Scientist: The target is an Sm domain-containing protein from the TACK group, possibly a single domain of it: MMPSNPLIKELNLLIDKEVTVELRDGSKLRGVLKAVDPSNLNLVLSDIMIGKDLYSKIVFSGENIRAIYLKAIKFDMSELRRRLERVFPKMVHYKVDERAIIVMDKFRVTEDGVEGEPGPILERVRRVYDDYMRELKGQV

The starting minibinder is: MTPADMYLAPLERFIEALRERPDDRELQANLADMAAEAIQTQKGNPAFLREFGRRLSDFLAEMAQ

The two are predicted to dock like this:
Amino acid sequence: MMPSNPLIKELNLLIDKEVTVELRDGSKLRGVLKAVDPSNLNLVLSDIMIGKDLYSKIVFSGENIRAIYLKAIKFDMSELRRRLERVFPKMVHYKVDERAIIVMDKFRVTEDGVEGEPGPILERVRRVYDDYMRELKGQV
Amino acid sequence: MTPADMYLAPLERFIEALRERPDDRELQANLADMAAEAIQTQKGNPAFLREFGRRLSDFLAEMAQ
């Protein structure tokens, strides 16, 4: 039986998510949280760009950590619909009871992803979805 | 859903949009992607391919004016 600590539980939920780490000097670094020691906040970030160098992992001393941010993602189905409509004009409609956008009567888009017959059109629908998600997750 | 519903109706929608935004590269790329998929999925349907090709050719000729 593992003991349950609310702070440890919350820190574990951040594992494998893109976070922003604020350092004591006020600077902020963005990366994927791979590990954190809840007793001292020593942590490991991956996929960090510093200058032109991409680091696969960086270990930070908790003494230099002021805060760890996980940006709230507010999925806006109407905005995604507008993006899809621009690319597939008059071929997009919204099914309210399914909370799904339908493109060309055969591709289904929800918060969870894109479904449909594999092919170039599906990949373009997926690119619009992925671009929206990337922009949504990258906003500060 | 018929091949006409799946591809000819969208073709008309792309054509309408490209008349309004003829330099929209994303719409142009989407039309090309849809056309490629239509050709691949309908290669055993020559009546459809003739109609689809005719309509697309008419539009391209219209744009060349």

Colleague: All structures and binding changes here are computed predictions, not lab measurements.

Scientist: The first mutant is F14W. Binder F14, in helix 1, rests against target P89 and M91. Which way does the predicted affinity move?

Colleague: Downward, so the starting design remains the current lead. The mutant has no reliably predicted placement on the target. Tryptophan's double ring may be too bulky here.

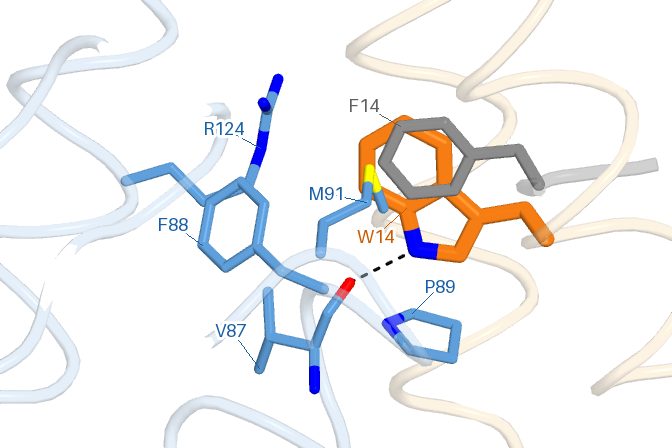
F14W near target V87, F88, P89, M91 and R124, with the old side chain gray, the new one orange and target residues blue. Here and below, any dashes link polar atoms that lie close in one sampled model; the text goes by what most predictions agree on, which may be fewer bonds.

Scientist: Binder A9, also in helix 1, has no lasting contact with the target. Does A9L do anything to predicted binding?

Colleague: Yes, it strengthens it greatly and becomes the current lead. Leucine makes no lasting contact either, but the binder shifts. Binder M1 leaves target D105 for F107 and a backbone hydrogen bond to E117, and binder M6 meets target I121. Binder F14 loses target M91, and binder E16 loses its salt bridge to target K90. The gain may come from this repositioning, though the contacts don't explain how leucine causes it.

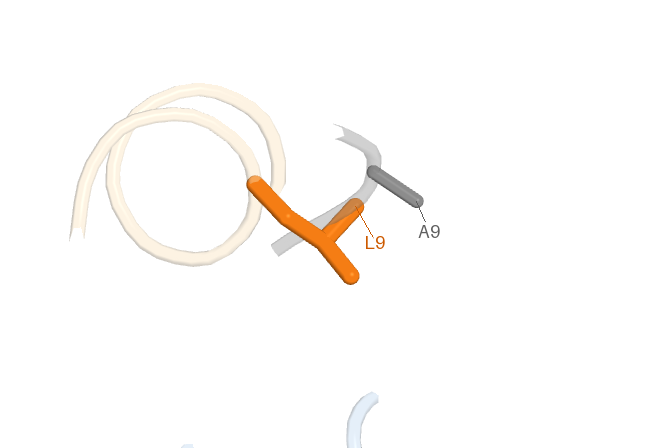
A9L, with no target residue near enough to draw.

Scientist: Binder F14 now touches target P89. Is F14Y predicted to be a stronger binder than the current lead, or a weaker one?

Colleague: Neither; it is about equivalent and isn't kept. Tyrosine retains that contact and hydrogen-bonds to the backbone of target V87. A single aromatic ring seems to fit, and the hydroxyl's bond may only repay the cost of shedding water.

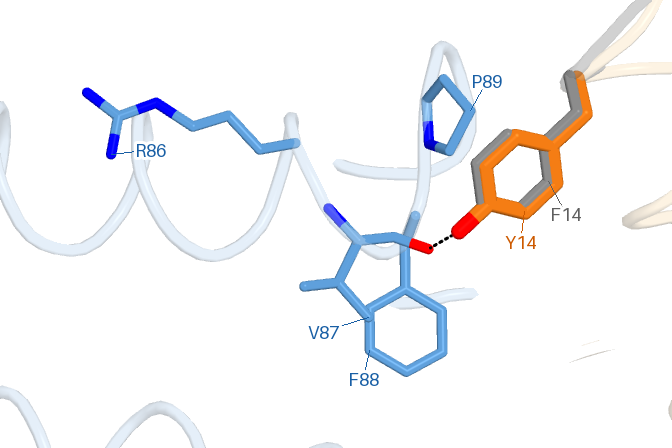
F14Y near target R86, V87, F88 and P89.

Scientist: Binder E37, in helix 2, forms a salt bridge with target R124. Is E37D predicted to strengthen or weaken binding?

Colleague: To weaken it, so glutamate stays. Aspartate still makes the bridge, so charge alone doesn't account for the loss. Being a carbon shorter, it may reach less comfortably, and it is less suited to a helix.

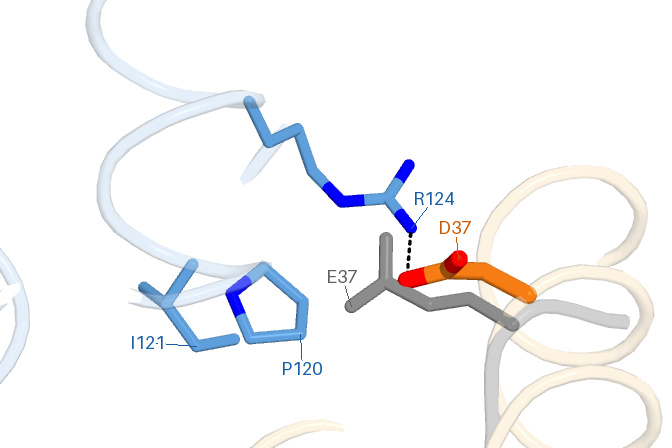
E37D near target P120, I121 and R124.

Scientist: Would E37S, replacing that same partner of target R124, be a predicted improvement on the current lead?

Colleague: No, a large step backward. Serine only grazes the arginine. It probably offers too little of anything, having neither the charge for a bridge nor the length to lie against the target.

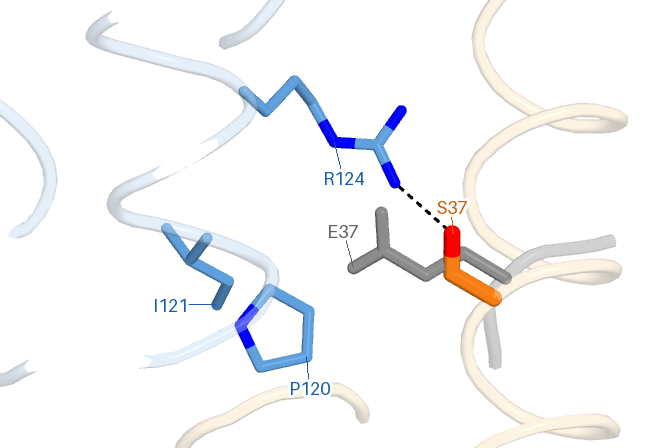
E37S near target P120, I121 and R124.

Scientist: Binder E16, in helix 1, lies against target K90. Is E16K likely to harm binding?

Colleague: Yes, the predicted harm is severe, and the mutant finds no dependable binding position. Swapping a negative charge for a positive one beside a lysine plausibly turns attraction into repulsion.

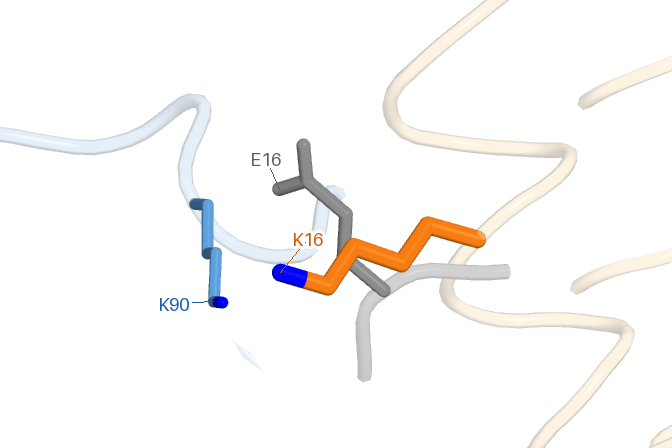
E16K beside target K90.

Scientist: A turn further along, binder E20 makes a salt bridge with target K90. Where does E20D take the predicted affinity?

Colleague: Sharply downward. Aspartate holds no stable contact with the target. The charge is unchanged, so the shorter side chain probably cannot deliver it to the lysine.

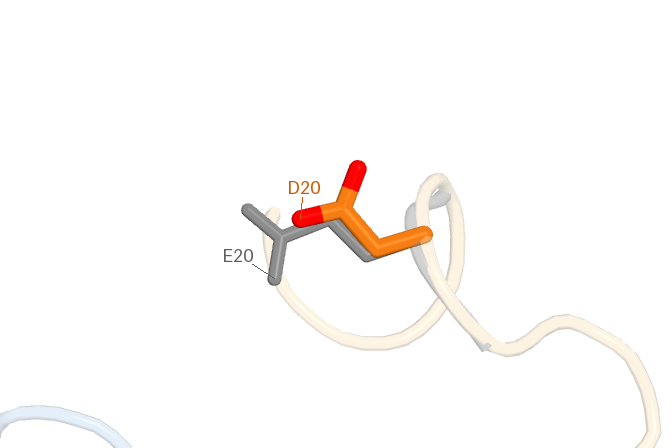
E20D with the old binder overlaid on the new pose and no target residue near enough to draw.

Scientist: Binder E26, in helix 2, leans on target R86 and forms a salt bridge with it. Does E26G affect predicted binding at all?

Colleague: Not really; it's neutral, and the current lead stands. Glycine gives up those contacts, so this bridge appears dispensable. Perhaps binder D24, which pairs with the same arginine in the starting design, is enough.

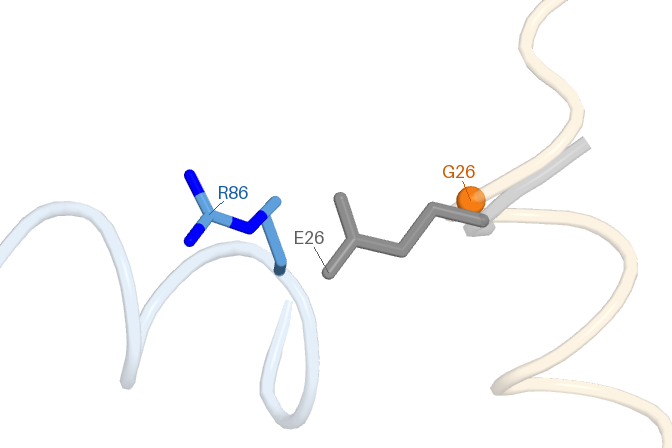
E26G beside target R86.

Scientist: Back to binder E16, against target K90. Should we expect E16N to bind more strongly than the current lead, or more weakly?

Colleague: Far more weakly, with no trustworthy pose. Asparagine is neutral, so repulsion can't be the whole story at this position. Losing glutamate's charge or length seems costly in itself.

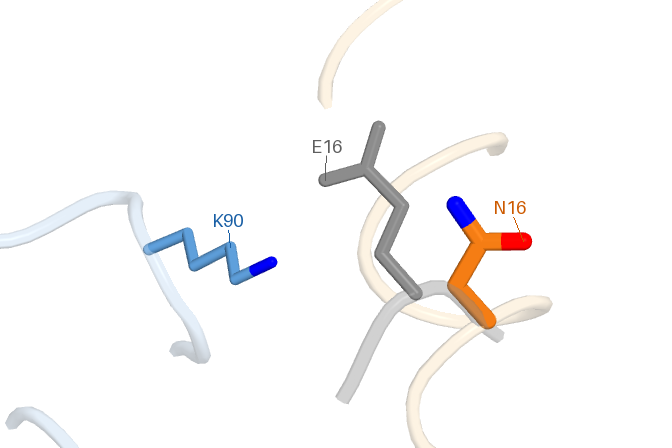
E16N beside target K90.

Scientist: And E16H, at that same contact with target K90: is it predicted to strengthen or weaken binding?

Colleague: To weaken it greatly, and again the placement is uncertain. Lysine, asparagine and histidine all lack the negative charge, which suggests that it matters here even without a persistent salt bridge. Glutamate stays.

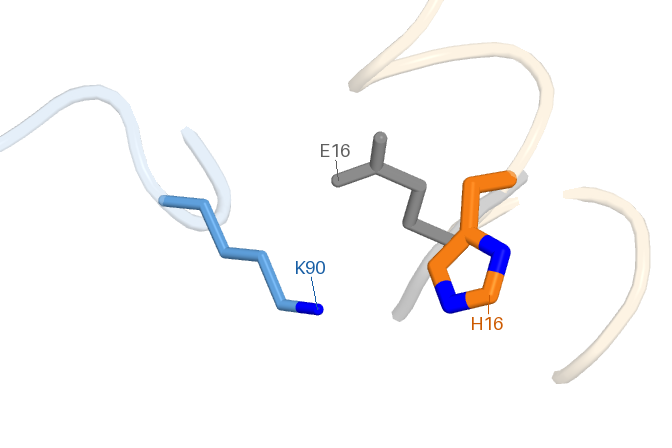
E16H beside target K90.

Scientist: Binder T41, in helix 2, makes no consistent target contact. Is T41D predicted to improve on the current lead?

Colleague: Yes, it is an improvement and joins A9L in the current lead. Aspartate only brushes target P120, but binder E37 gains a salt bridge to target R127. Extra negative charge may help settle this part of the helix near the target's arginines.

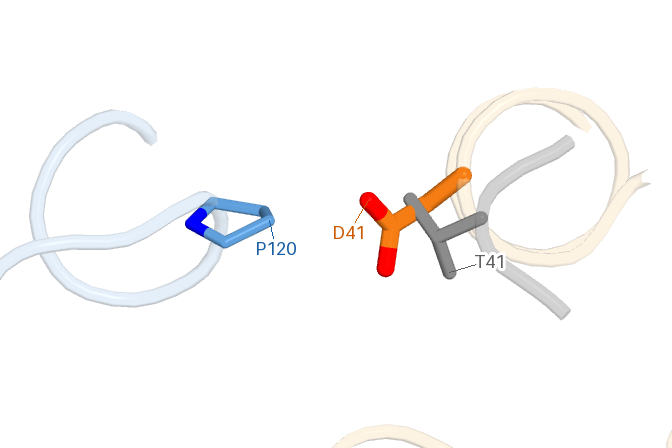
T41D beside target P120.

Scientist: E20M replaces the binder glutamate that bridges to target K90. Is that likely to be harmful to binding?

Colleague: Yes, likely harmful. Methionine is long enough but uncharged, and keeps no regular contact. Taken with E20D, this suggests the position needs both charge and reach.

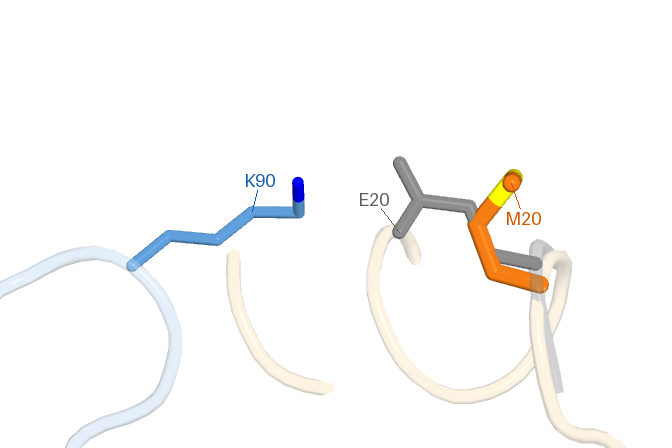
E20M beside target K90.

Scientist: Binder M34, in helix 2, sits against target R124. Which direction does predicted affinity move with M34Q?

Colleague: Nowhere; it stays about level, so methionine remains. Glutamine keeps the contact and adds hydrogen bonds to target R124 and the backbone of target V87. These may simply replace bonds it would otherwise make with water.

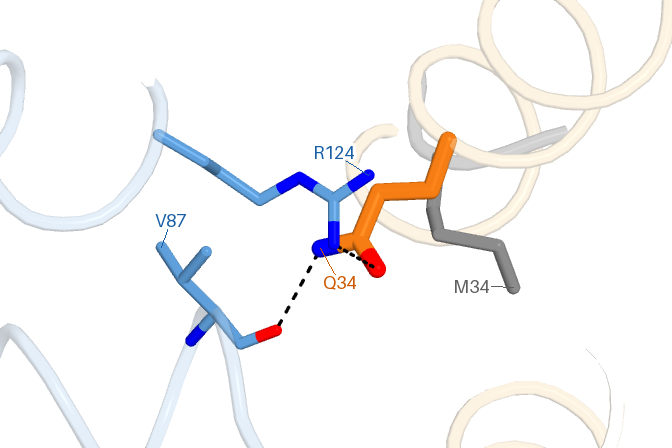
M34Q near target V87 and R124.

Scientist: Binder E37 now has salt bridges to target R124 and R127. Does E37L do anything to predicted binding?

Colleague: Not really, and it isn't carried forward. Leucine gives up the bridges and settles against target P120. Nonpolar contact apparently compensates, an option the smaller aspartate and serine would largely lack.

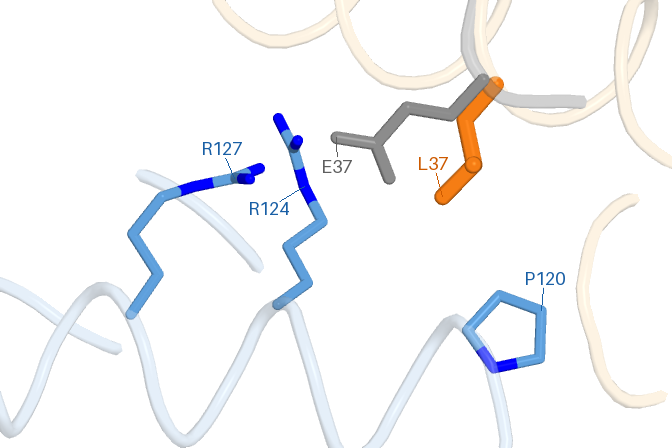
E37L near target P120, R124 and R127.

Scientist: Binder R13, in helix 1, lies along target K90 and M91. Which better describes R13M in the predictions, a stronger binder or a weaker one?

Colleague: Neither; it matches the current lead, which keeps arginine. Methionine holds those contacts and also reaches target P89. What counts here is probably the long nonpolar stretch that both side chains share.

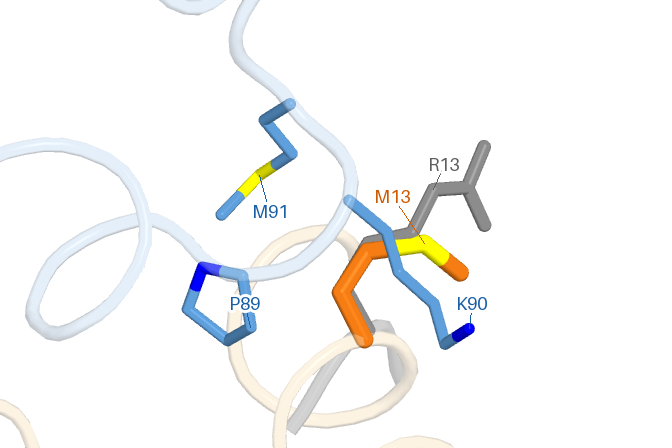
R13M near target P89, K90 and M91.

Scientist: Binder D41 is in light contact with target P120. Is D41N predicted to strengthen or weaken binding?

Colleague: To weaken it greatly, so aspartate stays. Asparagine has no lasting contact, and binder E37 loses its bridge to target R127. The two side chains are nearly the same shape, which points to charge as the source of aspartate's benefit.

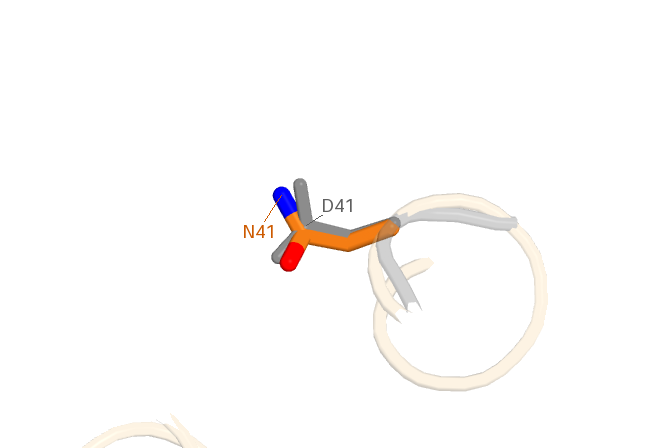
D41N with the old binder overlaid on the new pose and no target residue near enough to draw.

Scientist: Binder P10, in helix 1, touches target M91 and M104. Do the predictions make P10I an improvement on the current lead?

Colleague: Yes, a large one, and it becomes the current lead. Isoleucine keeps those contacts and extends to target F88 and I121. Binder P3 now meets target P120, and binder M6 meets target M104 and K106. Binder M1 lets go of target F107 and E117, and binder R13 of target K90. Isoleucine probably fills this hydrophobic patch better, and removing a proline may also regularize the helix.

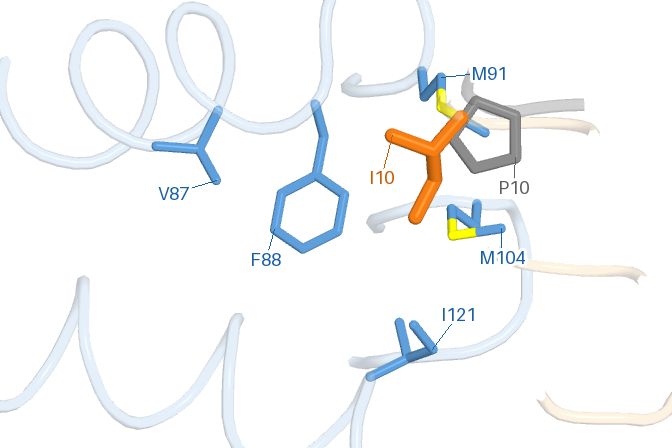
P10I near target V87, F88, M91, M104 and I121.

Scientist: Binder E37 rests on target R124 and bridges to both it and target R127. Is E37F likely to harm binding?

Colleague: Yes, it is predicted to, so glutamate stays. Phenylalanine lies against target P120 and R124 but cannot form salt bridges. Binder M6, Y7 and I10 also lose contact with target F107, P120 and I121, respectively. Since leucine is tolerated in an earlier lead, the bulkier ring may be nudging helix 1 out of place.

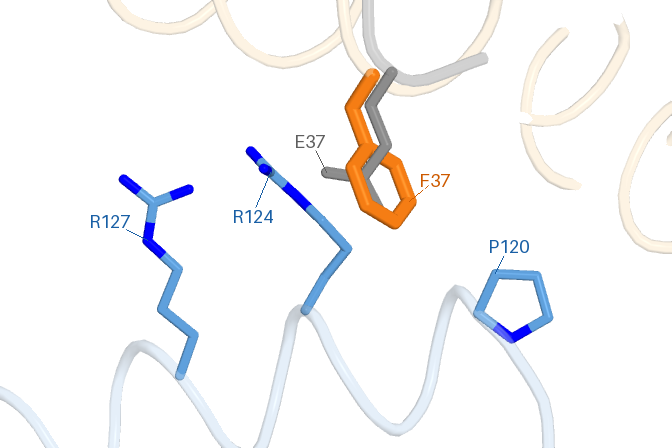
E37F near target P120, R124 and R127.

Scientist: Which design comes out best overall?

Colleague: The one carrying A9L, P10I and T41D, with a confidently modelled interface and far better predicted binding than the start. Its sequence is: MTPADMYLLILERFIEALRERPDDRELQANLADMAAEAIQDQKGNPAFLREFGRRLSDFLAEMAQ

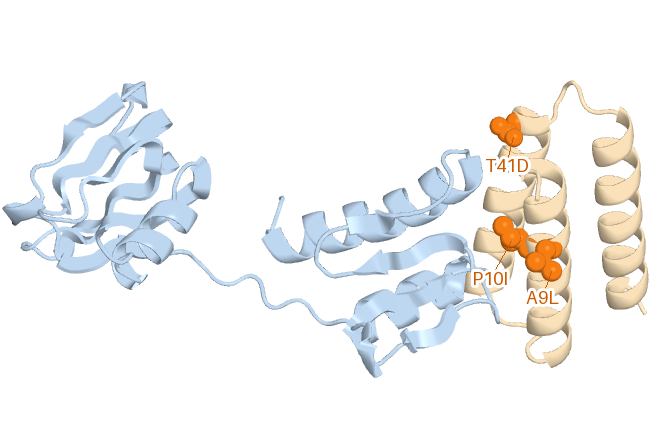
The final complex, with the target pale blue, the binder pale orange and the side chains changed from the start as orange spheres.

Scientist: So what does this target want from a binder?

Colleague: The predictions favor a hydrophobic center with acidic residues around it. Binder I10 sits among target F88, M91, M104 and I121, with binder M6 and Y7 alongside. Leucine is favored at binder position 9 and touches target M91 in the final model. Binder position 14 suits a single aromatic ring against target P89.

Around that center, they favor glutamate at binder positions 16 and 20, facing target K90, and aspartate at 41. Binder position 37 suits glutamate, pairing with target R124 and R127, though leucine is tolerated. Binder positions 13, 26 and 34 accept the substitutions tried, and added hydrogen bonds at 14 or 34 bring no predicted gain.

They disfavor tryptophan at 14, short side chains or phenylalanine at 37, a shorter acid at 20, and losing the negative charge at 16, 20 or 41.